A binder at this site on the Fis family transcriptional regulator faced a mixed chemical problem. Aromatic and aliphatic side chains, spread over helices and strands, lay among charged groups that are costly to strip of water.

Target sequence: MRWDSLFSDLEAQFSAERALEKESEIADRARIELAGIELADRLRGSAGTEIKIVMVDGDVIRGELGHVGSEWLVLTEGARQWLVPYTSVLSYQGLGRVSLRPSSRIQHSLGIASALRALSRDRSELVVHLKVRTGDGYKLHGVIDRVGRDHFDLAVVPHGEARRAGNVAAVMTVPFGSFAALCSAGSQDFRGGGN

Starting minibinder, 84 residues: SFEDRFLDLYERLKEAFKNGSPDFARVFEQLVDLWGEVRDEFWESTDEDERRELEEVLDDISRVLDKFGGPATNFWPNRRERWA

Predicted structure:
């Protein structure tokens, strides 16, 4: 592969950067009492623990806190994974006292559109939970086809079916401000242990 | 060529990452756009040799995107065993 030297150089850069980030993480923990601790720092410090969040529509999600991004967090609820924008959360229960800054300031600059594009590239099957003013839930099941600056297109498919050109019931354009959360549709069990 | 554009964006992305440049996110998105262009060309191609070359470019771009995106783009872990 003509790119082998480029990828070797990339691996060396990431190894050096990881060592520097480890030292920074230790220093940040030693400053747990500093003023200016932000909520996202507290969330990062509680990664790996179970938390409860109350959503703007009144729903409650419980799960293990995973990645804490610039605009969103991930919860793992059994086999389900949730992507939740911060603007959709009213309150958090179960946060600890530890505070952590982002491990990479540069990677932290990637916004929610980048996360959605990754889900689209992976062809992840999702349940999109829309915001509703009256409290009635509205859910769309499908795969993200395109992601714009402030919206995405969801190819809606019948529940339990993979996305194909012949089974797309509709394409729904969803502004980022209109969804409360995304939920994985889950991997189906298949014979042979693989998907 | 797609490979020339990839190399250019890859070098710009490395520089932005190393220096903490505010351009990192924009260059990252440009590389995602290139990936989409290559994928569209791959889907239109009927030449086996061309399709194989395009697939290699897609794989190379995906590898760079995964490394630089890190947990911000690779946060939804795949399960390989259903009994784990």
């Amino acid at each position: 592969m003509r790119w082998d030297s480029l990828f070797s150089d990339l691996e060396a850069q990431f190894s050096a950067e990881r060592a520097l980030e480890k030292e920074s993480e230790i220093a940040d923990r030693a400053r747990i009492e500093l003023a200016g601790i932000e909520l996202a720092d507290r969330l990062r410090g509680s990664a790996g623990t179970e938390i409860k969040i109350v959503m703007v529509d009144g729903d409650v999600i419980r799960g293990e806190l995973g990645h804490v991004g610039s605009e969103w967090l991930v919860l793992t609820e059994g086999a389900r994974q949730w992507l939740v924008p911060y603007t959709s959360v009213l309150s958090y229960q179960g946060l600890g006292r530890v505070s952590l800054r982002p491990s990479s300031r540069i990677q932290h600059s990637l916004g929610i559109a980048s996360a959605l594009r990754a889900l689209s590239r992976d062809r992840s099957e999702l349940v999109v939970h829309l915001k509703v003013r009256t409290g009635d839930g509205y859910k769309l099941h499908g795969v993200i086809d395109r992601v714009g600056r402030d919206h995405f297109d969801l190819a809606v498919v019948p529940h339990g079916e993979a996305r194909r050109a012949g089974n797309v019931a509709a394409v729904m354009t969803v502004p980022f401000g209109s969804f409360a959360a995304l939920c994985s549709a889950g991997s189906q069990d298949f014979r042979g242990g693989g998907n | 060529s797609f490979e020339d554009r990839f190399l250019d964006l890859y070098e710009r992305l490395k520089e932005a990452f190393k220096n903490g440049s505010p351009d990192f996110a924009r260059v990252f998105e440009q590389l995602v756009d290139l990936w989409g262009e290559v994928r569209d060309e791959f889907w239109e191609s009927t030449d086996e040799d061309e399709r194989r070359e395009l697939e290699e470019v897609l794989d190379d771009i995906s590898r760079v995107l995964d490394k630089f995106g890190g947990p911000a783009t690779n946060f939804w872990p795949n399960r390989r065993e259903r009994w784990a």

The structures and changes in binding described here were all computed, with none measured. Each mutant was made from the current lead and compared with it.

## Mutant 1: A72E

A72E, in the loop after the binder's third helix, came out behind in the prediction. The alanine had rested against target L110, and with glutamate the binder could not be placed reliably. A longer, charged side chain probably suited this nonpolar spot poorly.

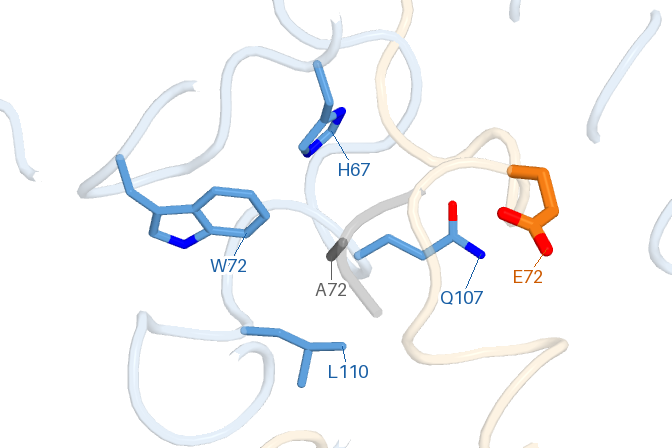
A72E overlaid on the earlier pose, with the old side chain gray, the new one orange, and target H67, W72, Q107 and L110 blue. In every panel, a dashed line is a polar contact in that particular model; the text follows the consensus of the predictions, so the two can differ.

## Mutant 2: E81R

Predicted affinity increased with E81R, farther along the same loop. The glutamate had no consistent partner, whereas arginine formed a salt bridge with target D122. Reversing the charge plausibly turned an unhelpful neighbor of that acid into a complementary one. This mutant became the current lead.

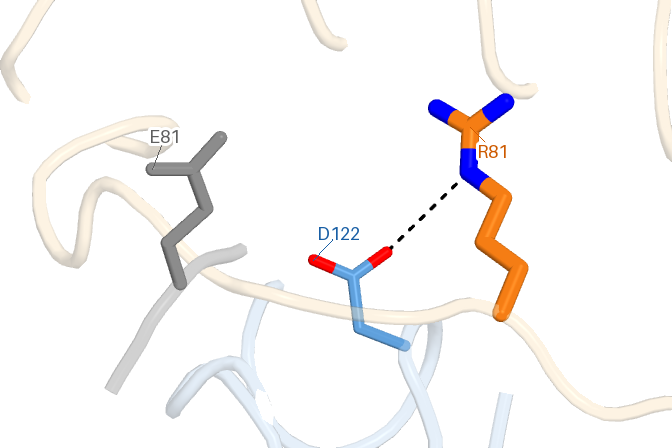
E81R beside target D122, with the old binder overlaid on the new pose.

## Mutant 3: G69T

G69T, at the end of helix 3, was far inferior by the score. Glycine had only grazed target Q107 and L110, yet threonine left no dependable binding mode. The branched side chain may have lacked room, or disfavored the backbone turn into the loop.

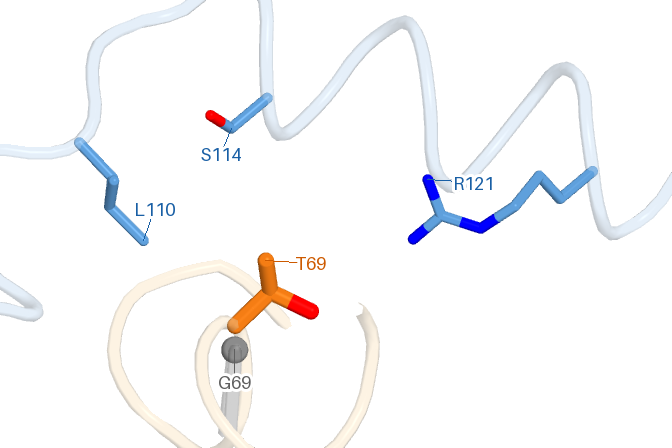
G69T with target L110, S114 and R121.

## Mutant 4: W76L

With W76L in the binder's loop, the modelled interaction got much weaker. Tryptophan had spanned target Q81, L119, L126 and S184, reaching both helix and strands, while the leucine mutant's position was uncertain. Leucine is also hydrophobic, so the missing ingredient was probably the breadth of the indole ring.

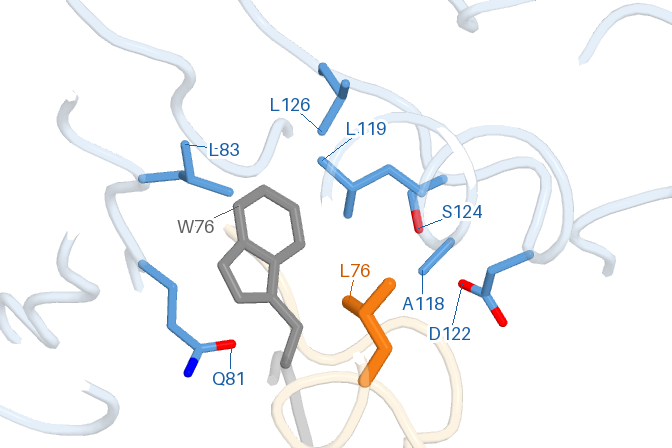
W76L among target Q81, L83, A118, L119, D122, S124 and L126.

## Mutant 5: P77L

The adjacent mutation, P77L, fell far behind in the prediction. Proline had lain against target Q81, and its replacement gave no convincing complex. Because proline restricts the backbone, it may also have held binder W76 in a useful orientation.

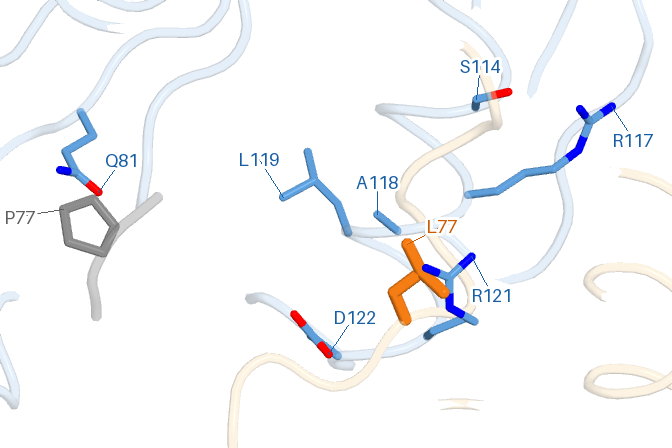
P77L overlaid on the earlier pose, near target residues including Q81, A118 and R121.

## Mutant 6: A72E

The loop mutation A72E, now on the lead carrying E81R, sharply decreased predicted affinity. Here alanine had touched target W72 as well as L110, and glutamate again left the docking unresolved. Both backgrounds pointed to a preference for something small and nonpolar.

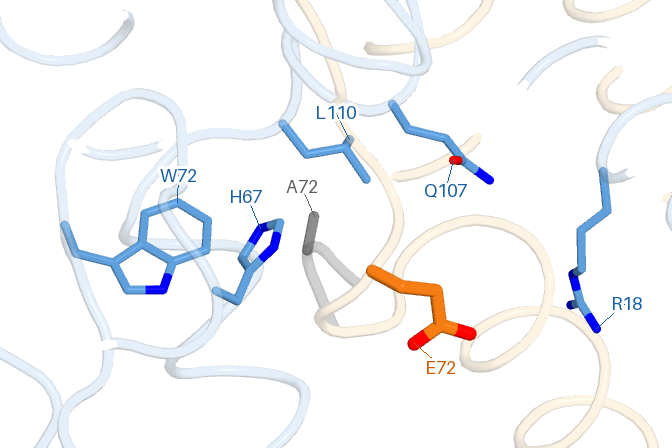
A72E overlaid on the earlier pose, with target R18, H67, W72, Q107 and L110.

## Mutant 7: D66N

D66N, in helix 3, made the modelled interaction much weaker. Aspartate had formed a salt bridge with target R121, and no trustworthy arrangement emerged with asparagine. Since the two side chains are nearly the same size, loss of charge was the likeliest cause.

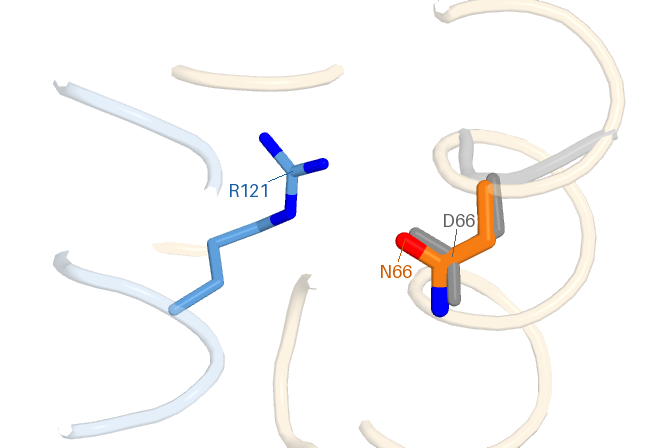
D66N overlaid on the earlier pose beside target R121.

## Mutant 8: F24L

In helix 2, F24L was inferior by the score. Phenylalanine had covered target I106 and L110, but leucine reached only I106. Binder F17 also lost contact with target F14, I106 and Q107. Gains elsewhere, including a salt bridge from binder D40 to target R146, apparently did not compensate for the thinner hydrophobic cluster.

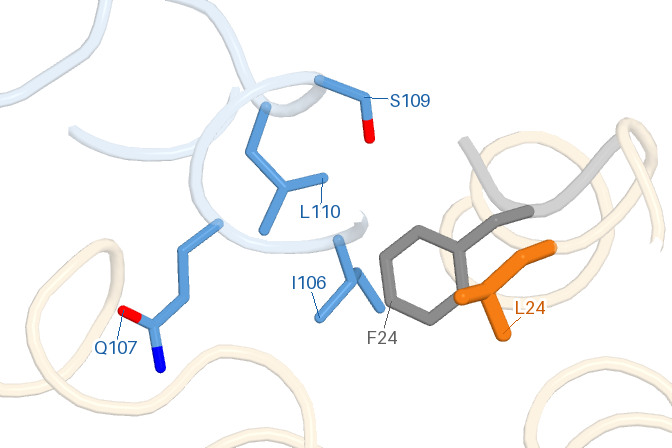
F24L with target I106, Q107, S109 and L110.

## Mutant 9: W83Q

Predicted affinity decreased steeply with W83Q, near the binder's C terminus. Tryptophan had leaned on target R121, whereas the glutamine mutant could not be docked with confidence. An aromatic face is a good partner for arginine, and a small amide presumably could not replace it.

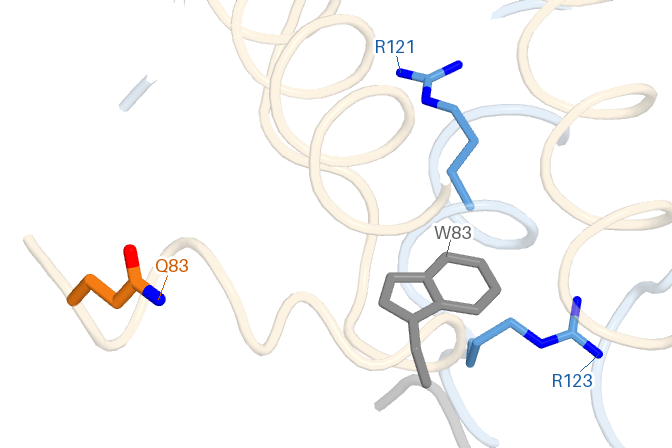
W83Q overlaid on the earlier pose, with target R121 and R123.

## Mutant 10: R80V

R80V, also in the terminal loop, came out far behind in the prediction. Arginine had only brushed target D122, yet valine left the binder's placement in doubt. So marginal a contact did not explain the size of the loss, though loop shape or overall charge may have mattered.

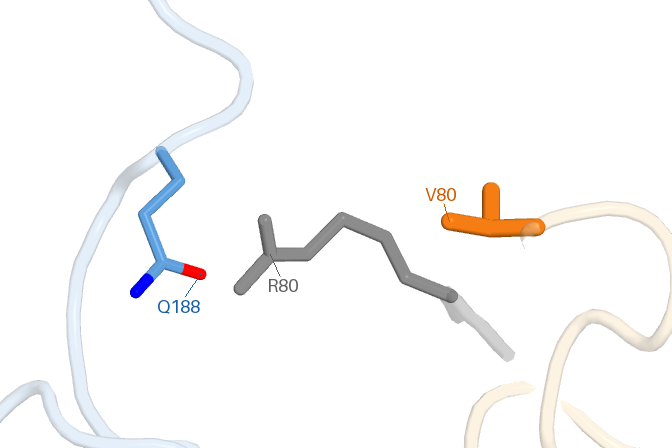
R80V overlaid on the earlier pose, with target Q188.

## Mutant 11: V32I

The modelled interaction got weaker with V32I in helix 2. Both side chains met target R117. Elsewhere, binder K67 lost contact with target F14, while binder D40 gained a salt bridge to target R146 and binder S62 a hydrogen bond to target R121. The extra carbon may have nudged the helices, but these mixed changes gave no clear explanation.

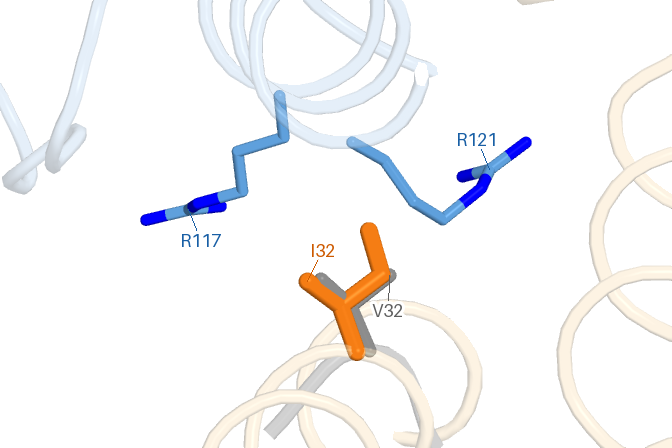
V32I with target R117 and R121.

## Mutant 12: L65Y

By the score, L65Y in helix 3 was greatly inferior to the current lead. Leucine had sat against target R121, and tyrosine yielded no well-defined complex. Its rigid ring and hydroxyl perhaps did not fit the space that leucine occupied.

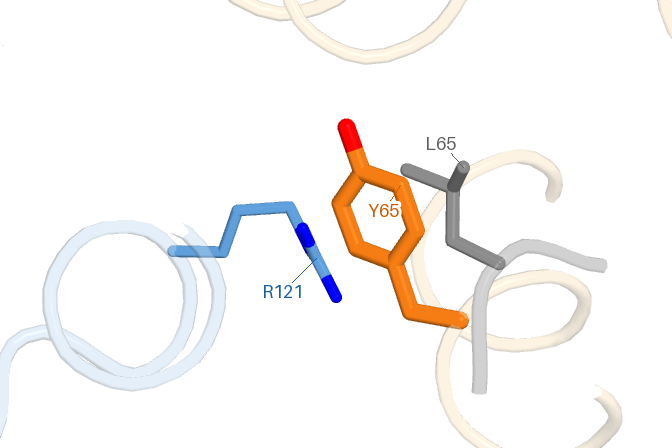
L65Y overlaid on the earlier pose next to target R121.

## Mutant 13: D60A

D60A, earlier in helix 3, came out ahead in the prediction. Aspartate had made a salt bridge with target R2 and a hydrogen bond to target W3. Alanine gave those up but stayed against target W3 and F7. Meanwhile, binder Y10 gained hydrogen bonds to target D9 and the backbone of target L10, binder K14 paired with that same D9, and binder V64 lost target F7.

Holding a carboxylate beside aromatic rings may have cost more in desolvation than its polar bonds repaid, or the helices may simply have settled better. D60A joined E81R in the current lead.

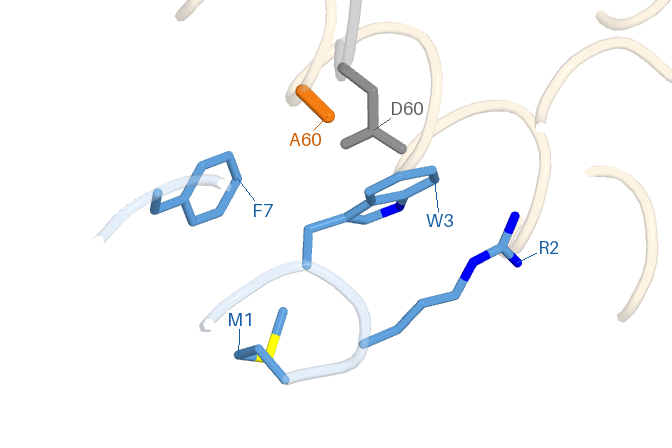
D60A with target M1, R2, W3 and F7.

## Mutant 14: G36F

Predicted affinity increased greatly with G36F in helix 2. Glycine had made no lasting contact, whereas phenylalanine lay against target R121, and binder D33 gained a salt bridge with target R117. The ring probably filled vacant space beside R121, and replacing glycine may also have steadied the helix. The mutation was carried forward.

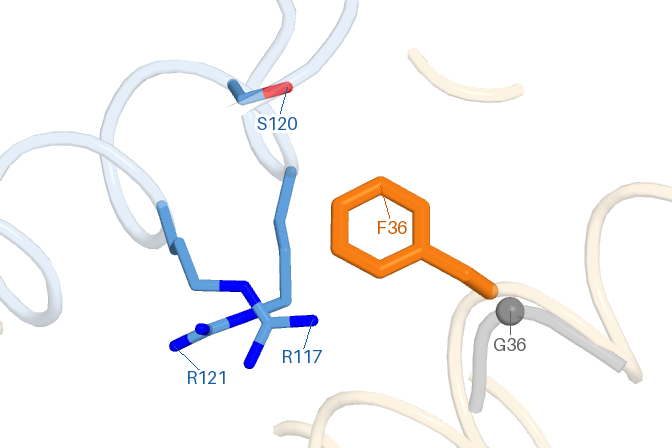
G36F with target R117, S120 and R121.

## Mutant 15: K67R

K67R, in helix 3, left the modelled interaction essentially unchanged. Like lysine, arginine touched target L10 and F14, formed a salt bridge with target E11 and made a backbone hydrogen bond to target Q107. It also approached the like-charged target R18, while binder R82 gained a hydrogen bond to the backbone of target R123. These effects may have cancelled, and the current lead kept lysine.

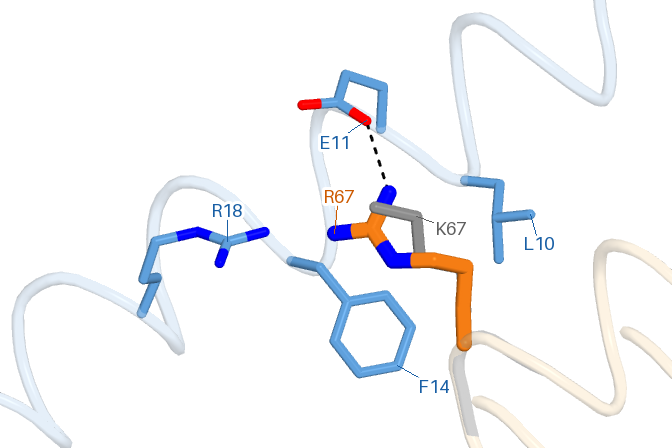
K67R with target L10, E11, F14 and R18.

## The resulting design

The best design was mutant 14, which combined E81R, D60A and G36F and came out far ahead of the start in the prediction.

Final sequence: SFEDRFLDLYERLKEAFKNGSPDFARVFEQLVDLWFEVRDEFWESTDEDERRELEEVLDAISRVLDKFGGPATNFWPNRRRRWA

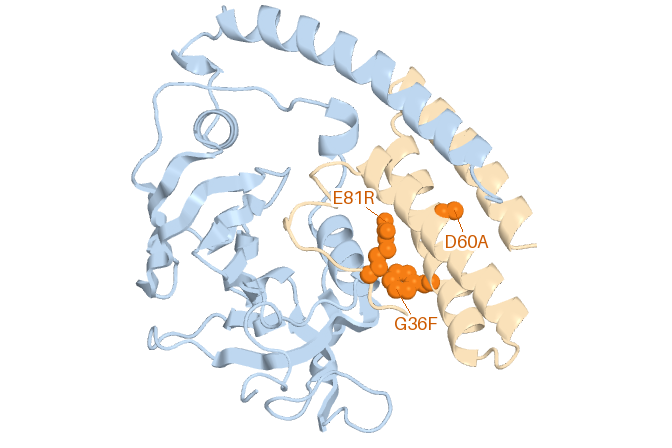
The final complex, with the target pale blue, the binder pale orange, and the side chains from G36F, D60A and E81R as orange spheres.

Its interface was confidently modelled, although some partners had shifted. Binder R79 now paired with target D122 in place of binder R81, and binder D66 and W83 no longer made steady contacts, so those particular pairings deserved caution.

Across the target's hydrophobic patches, the predictions favored large aromatics at binder positions 24 and 76, and alanine at 60 against target W3 and F7. Binder Y10, F17, F68 and F75 also carried the interface but were never varied. Around target R117 and R121, the preferred binder residues were phenylalanine at 36, valine at 32, leucine at 65 and, when tested, aspartate at 66 and tryptophan at 83. Positive charge suited binder positions 80 and 81 near target D122, and either lysine or arginine served at 67, opposite target E11.

The predictions argued against shrinking the aromatics that were tested, enlarging binder V32 or L65, or putting bulkier side chains in place of binder G69, A72 and P77, which probably let the loop lie close against the target.